# Nanobody design against a bacterial DNA-binding HTH domain-containing protein

Target, a bacterial DNA-binding helix-turn-helix (HTH) domain-containing protein: MDDNNKTKAELVKELEKLRSLVSDMESKRHLTGKLEKGSSLQDIFGKFPTLKEVDDYMIADAMERSNGNQGAAAALLGITRQALNQRLKKRKA

Starting nanobody, numbered sequentially along the chain: EVQLVESGGGLVQAGGSLRLSCAASGFTSWVIAMTWYRQAPGKEREWVAAIYSDGNTRYADSVKGRFTISRDNSKNTVYLQMNSLKPEDTAVYYCNVLLLTDGYKLEKYWGQGTQVTVSS

Modelled complex:
């Protein structure tokens, strides 16, 4: 395969294929991925959440922000590390 | 990587039943919620039902008493049993999961959807 031997018409066709592939990948991006910045709880849950759903979400968000550091996550949540650990055990068990 | 595959859709007469499945794979993570949404032509996506990590369930008013969400943890599969179907239930049904990955990323994933058509 040698790009230097391709005609302009062949290169245009390859560009059209690549553009179509990129468009397909972008349209499928909504199927996976990260939560958008500034998303409301209603956007995240699809409706107004219960306090329990908010509790689970806040614990998960604190763990994300702390990159898994339980001490830092507990500080963000305003609870002790021991209290956070027990909540994490319940959710994983 | 997380993958969600919906199945069980089809054409059914009004008053009939369908059971949708959402098979989830690739997660060793904390699943916060698994949710069914639907989108009818020309309408916005509508929240239908959810099941949470503790087993609690919630339903949209339009489907209460007719739809039941359940989960089989041994198969990582969520079901939506749809009874007493009406033409207004016609939509593409999507499975969604909200989870914290083992890499500590809070993410939502969607399936590709399965078509449900209820004829009068």
């Amino acid at each position: 395969m040698d790009d230097n031997n391709k005609t302009k018409a062949e290169l245009v066709k390859e560009l059209e294929k690549l553009r179509s592939l990129v468009s397909d990948m972008e349209s499928k991006r909504h199927l996976t991925g990260k939560l958008e910045k500034g998303s409301s709880l209603q956007d995240i849950f699809g409706k107004f959440p219960t306090l329990k759903e908010v509790d689970d979400y806040m614990i998960a968000d604190a763990m994300e922000r702390s990159n898994g550091n339980q001490g830092a996550a507990a500080a963000l949540l305003g609870i002790t590390r021991q209290a956070l650990n027990q909540r994490l055990k319940k959710r994983k068990a | 990587e997380v993958q969600l595959v919906e199945s069980g859709g089809g054409l059914v007469q009004a008053g009939g039943s369908l059971r949708l499945s959402c098979a989830a794979s690739g997660f060793t993570s904390w699943v916060i919620a698994m949710t069914w949404y639907r989108q009818a032509p020309g309408k916005e996506r509508e929240w239908v039902a959810a099941i949470y990590s503790d087993g609690n369930t919630r339903y949209a008013d339009s489907v209460k008493g007719r739809f039941t969400i359940s989960r089989d943890n041994s198969k990582n599969t969520v079901y939506l049993q749809m009874n007493s179907l009406k033409p207004e239930d016609t939509a593409v049904y999507y499975c969604n999961v909200l989870l914290l990955t083992d890499g500590y990323k809070l993410e939502k994933y969607w399936g590709q959807g399965t078509q449900v058509t209820v004829s009068s």

All structures and binding effects here are computed, and would need experiments to confirm them.

## CDR3 and the target surface around it

The first candidate makes the replacement K105Y in the starting nanobody, which serves as the reference. Binder K105 only grazes target E64. In silico, the variant's affinity declines relative to the reference. The complex cannot be modelled reliably, but losing a positive charge near that glutamate may contribute.

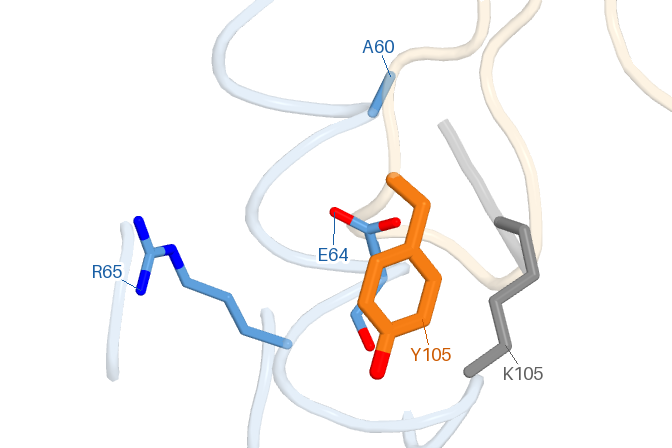
K105Y near target A60, E64 and R65, with the old side chain in gray, the new one in orange and target residues in blue. Here and below, any dashes link polar atoms that lie close in one sampled model; the text goes by what most predictions agree on, which may be fewer bonds.

L106F changes a leucine that rests against target L35, Y57, D61 and E64, with a backbone hydrogen bond to E64. Here the replacement lowers predicted binding. A rigid ring may fit this space less well than leucine does.

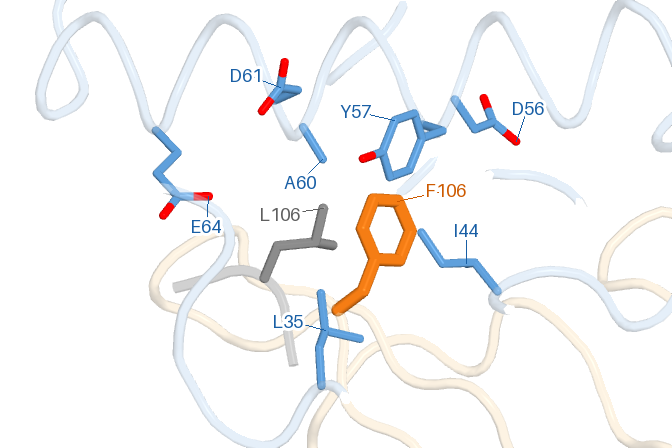
L106F among target L35, Y57, D61 and E64.

The next candidate combines K105E with L106F, altering two neighbors of target E64. Upon these replacements, the complex is predicted to form less readily. L106F is already unfavorable alone, so any added repulsion between binder E105 and target E64 remains a guess.

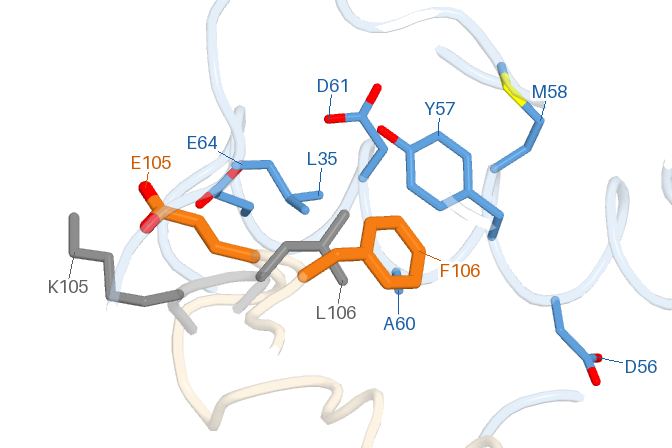
K105E and L106F near target Y57, D61 and E64.

T101S removes a methyl group from a residue with no lasting target contact. With this replacement, computed binding suffers. The contacts do not explain why.

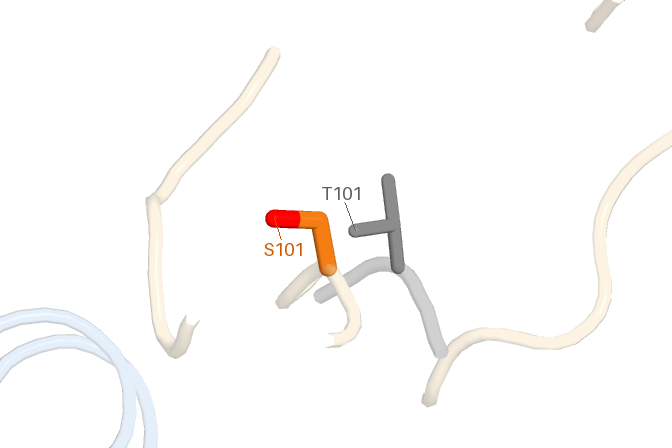
T101S, with no target residue close enough to draw.

L106D puts a carboxylate in place of the leucine beside target Y57, D61 and E64. In silico, affinity falls below that of the reference. Aspartate probably gives up nonpolar packing while bringing negative charge toward two acidic side chains.

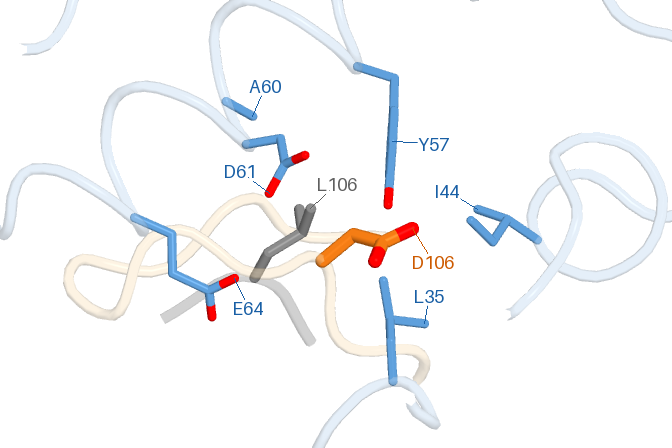
L106D beside target Y57, D61 and E64.

L98H and L106R together replace that same leucine and another, which contacts target L35, I44 and F45. Here the pair lowers predicted binding. Polar groups may be poorly suited to these packed sites, though the two effects cannot be separated.

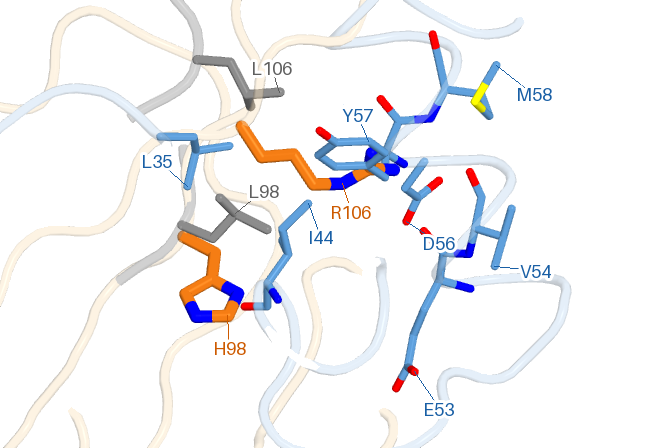
L98H and L106R near target L35, I44 and Y57.

Y109P replaces a tyrosine that lies against target T32. Upon this change, the modelled complex forms more readily, and the candidate becomes the reference. P109 only brushes target G33, while binder K108 gains packing against target I44. Binder L100 loses contact with target M63, and binder W110 loses its backbone hydrogen bond to target L31. Proline restricts the backbone, so the benefit may come from loop shape more than from direct contact.

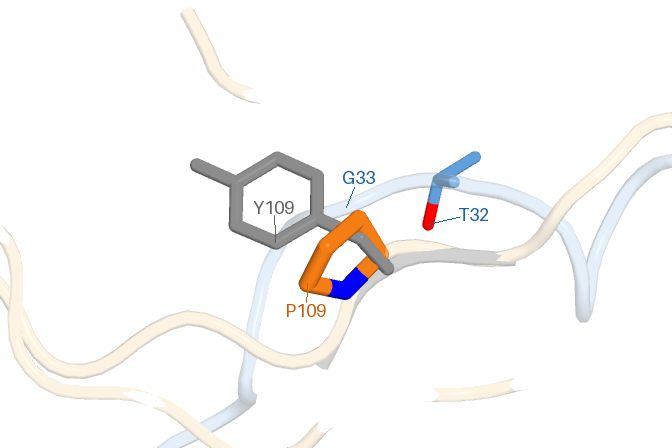
Y109P beside target T32 and G33.

P109L exchanges the new proline, with its light touch on target G33, for leucine. On this replacement, predicted binding suffers, so P109 stays. That both leucine and tyrosine trail proline is consistent with a role for backbone restraint.

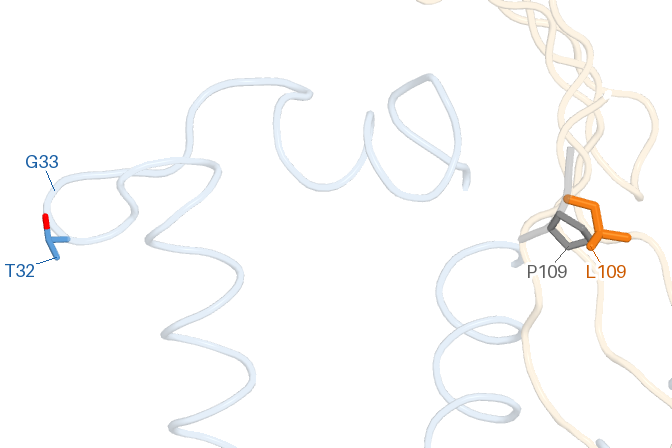
P109L next to target T32 and G33.

Y104K and K105H change a tyrosine lying across target M63, N67 and G68 and the lysine at the edge of target E64. In silico, affinity drops far below that of the reference. No dependable structure emerges. Loss of the aromatic surface is a plausible cause, but K105H may share responsibility.

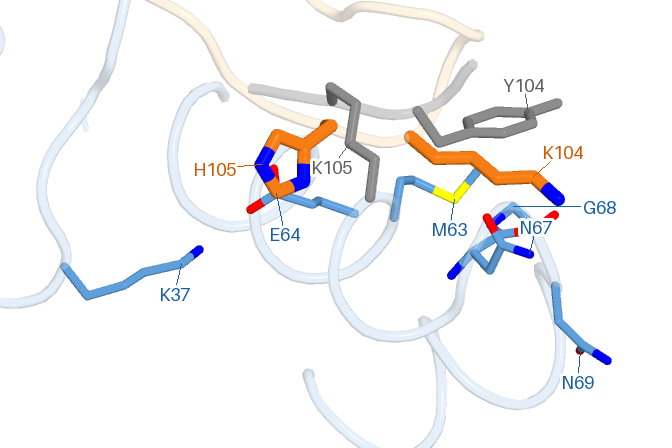
Y104K and K105H near target M63, E64, N67 and G68.

K105R keeps the positive charge of the lysine that skims target E64. Here the replacement keeps predicted binding about steady, and it is not carried forward. R105 sits near the like charge of target K34, and binder Y37 loses contact with target G46. Arginine being tolerated where tyrosine is not suggests that the charge is useful.

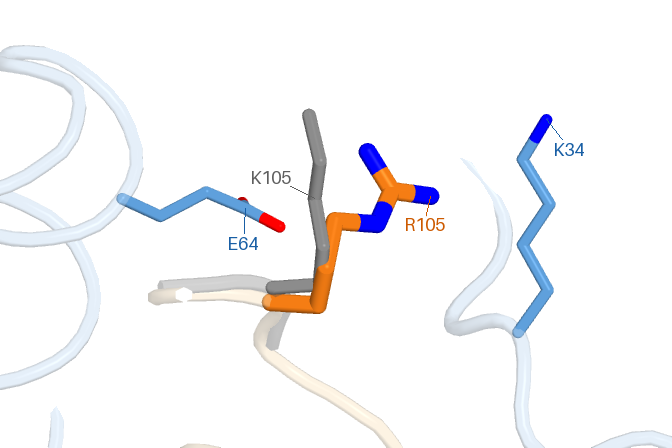
K105R with target K34 and E64.

L98Y introduces a phenol ring where the reference leucine meets target I44 and F45. Upon this replacement, the complex is predicted to form far less readily. The ring's placement is uncertain, but burying its hydroxyl among nonpolar side chains could be costly.

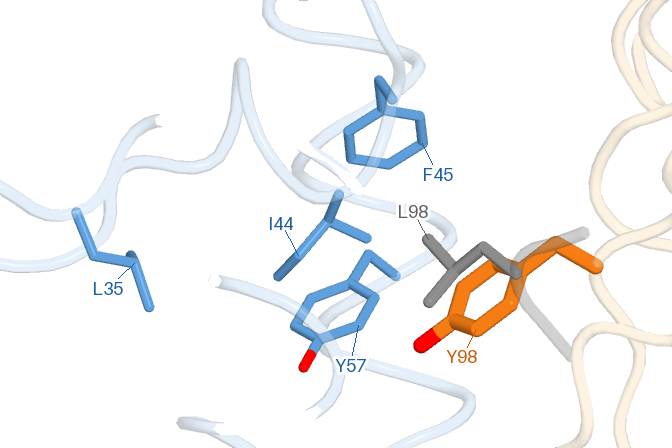
L98Y among target L35, I44, F45 and Y57.

## CDR1 and CDR2 against the target helices

I32M replaces a CDR1 isoleucine in faint contact with target D56 and A60. With methionine here, computed binding suffers greatly. Such light contacts hardly explain the loss, though the branched isoleucine may help support the loop.

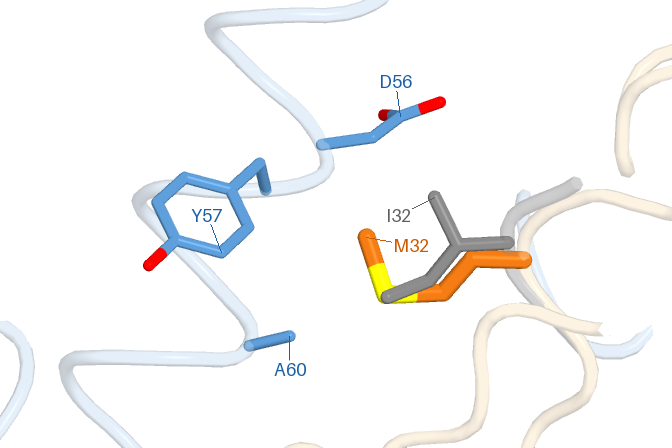
I32M near target D56, Y57 and A60.

The next candidate pairs S29F in CDR1 with Y52L in CDR2. The serine has no consistent target contact, while the tyrosine packs against target E53 and hydrogen bonds to it. In silico, affinity improves over the reference, and both replacements are carried forward alongside P109.

F29 now reaches target M63 and K92, and L52 lies against target K52 and E53. Binder W30 adds contacts with target L88 and K92, and binder S53 gains a hydrogen bond to the backbone of target R91. Binder R58 is no longer near the like charge of target K47, while binder L100 loses target A60. The broader packing probably outweighs the lost tyrosine hydrogen bond, but neither replacement can be credited alone.

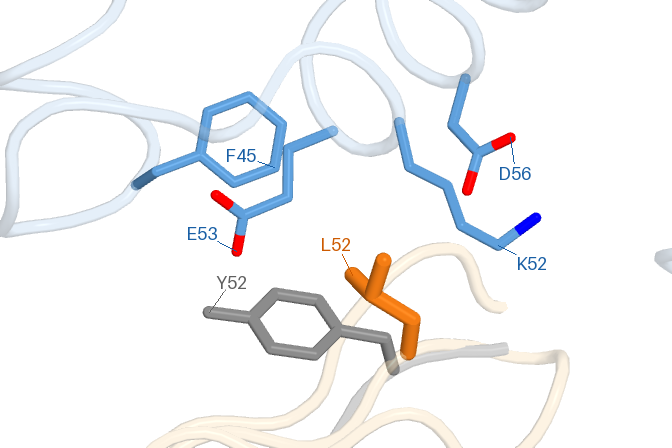
Y52L near target F45, K52, E53 and D56.

S53Y and R58E both alter CDR2. The serine bonds to the backbone of target R91. The arginine forms a salt bridge with target E53, touches target T50 and hydrogen bonds to the backbone of target F48. Here the pair sharply lowers predicted binding. Reversing the charge likely turns attraction into repulsion, and tyrosine may crowd the serine's site, although their shares are unknown.

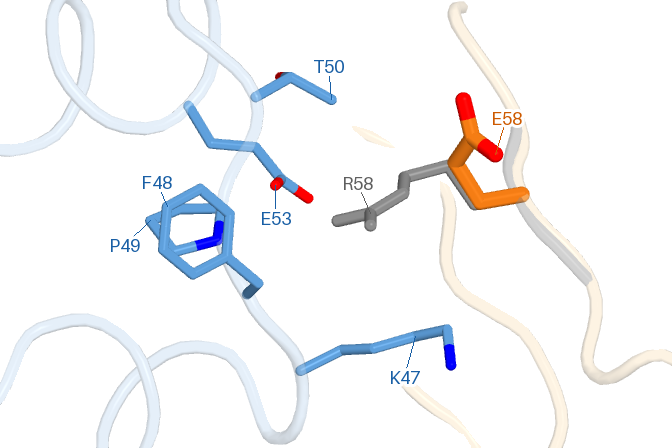
R58E near target K47, F48, T50 and E53.

## CDR3 and CDR1 around the target's Y57 helix

Y104E, by itself, replaces the ring that covers target M63, N67 and G68. Upon this change, the complex is expected to form far less readily. Glutamate, like the lysine tried earlier, is charged and lacks a broad flat face, which suggests that this patch favors aromatic packing.

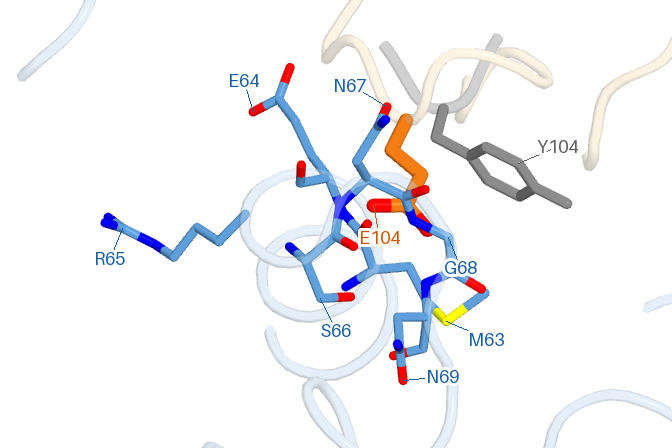
Y104E beside target M63, E64, N67 and G68.

L98F enlarges the leucine that contacts target I44 and F45. With this replacement, predicted binding improves, and the candidate becomes the reference. F98 keeps both contacts and adds target Y57, which binder L106 no longer touches. A nonpolar ring seems to fill the site better. Since tyrosine differs only by its hydroxyl, that group is the likely problem in L98Y.

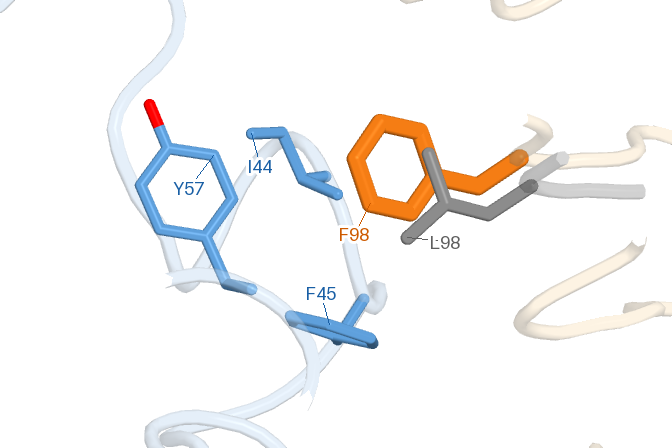
L98F against target I44, F45 and Y57.

L106Y replaces a leucine that now rests on target A60 and E64 and retains its backbone hydrogen bond to E64. In silico, affinity declines steeply relative to the reference. The new contacts cannot be placed with confidence, but as with phenylalanine here, the ring may be too bulky.

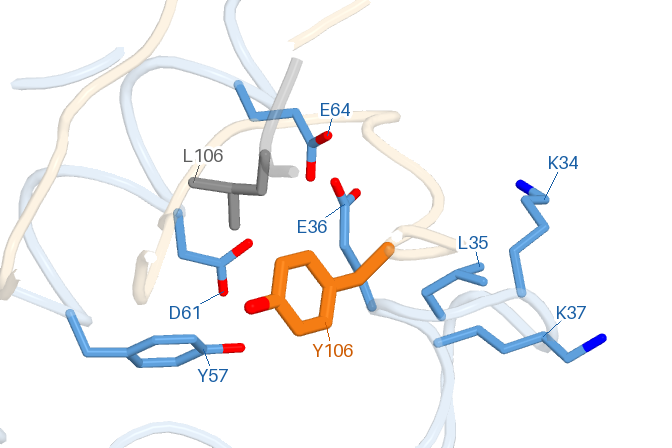
L106Y near target L35, Y57, D61 and E64.

I32V and K105T shorten an isoleucine now packed against target D56 and A60 and a lysine that just reaches target E64. Here the replacements lower predicted binding by a wide margin. Reduced packing and the lost positive charge could each contribute.

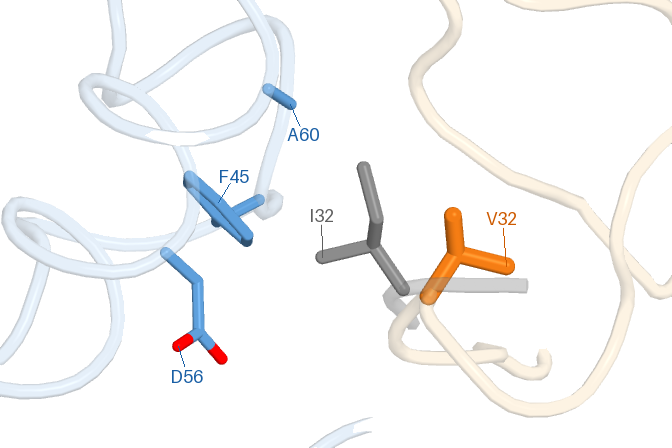
I32V near target F45, D56 and A60.

## The whole interface

The best design carries S29F, Y52L, L98F and Y109P. It is predicted to bind far better than the starting nanobody, and its interface is modelled with moderate confidence.

Final sequence: EVQLVESGGGLVQAGGSLRLSCAASGFTFWVIAMTWYRQAPGKEREWVAAILSDGNTRYADSVKGRFTISRDNSKNTVYLQMNSLKPEDTAVYYCNVFLLTDGYKLEKPWGQGTQVTVSS

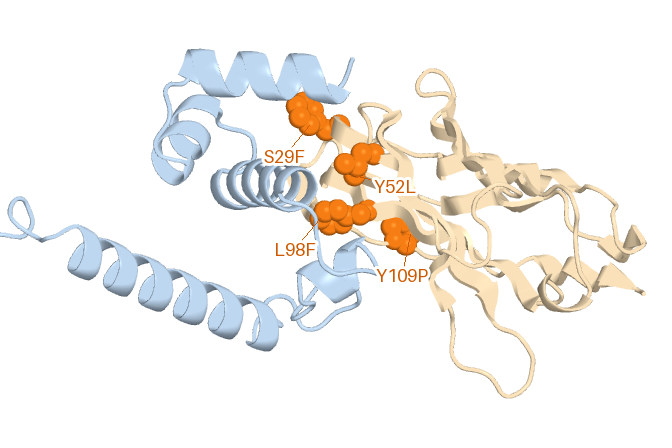
The final complex, with the target in pale blue, the binder in pale orange and the side chains that differ from the start as orange spheres.

In CDR3, the predictions favor a nonpolar ring at 98 against target I44, F45 and Y57, tyrosine at 104 over target M63, N67 and G68, and leucine at 106 beside target A60 and E64. They also prefer proline at 109, threonine at 101 and a positive side chain at 105, although these make little direct contact.

In the other loops, they favor F29 and L52 as a pair, isoleucine at 32, and keeping S53 and R58 with their polar bonds. Binder W30 and W47 supply further modelled packing, and binder D54 forms a salt bridge with target K52, but no candidate tests these positions.

The predictions argue against tyrosine at 98, rings or charges at 106, charged side chains at 104 and methionine at 32. Histidine at 98, valine at 32, bulk at 53 and a negative charge at 58 also look unfavorable, though that evidence comes only from paired replacements.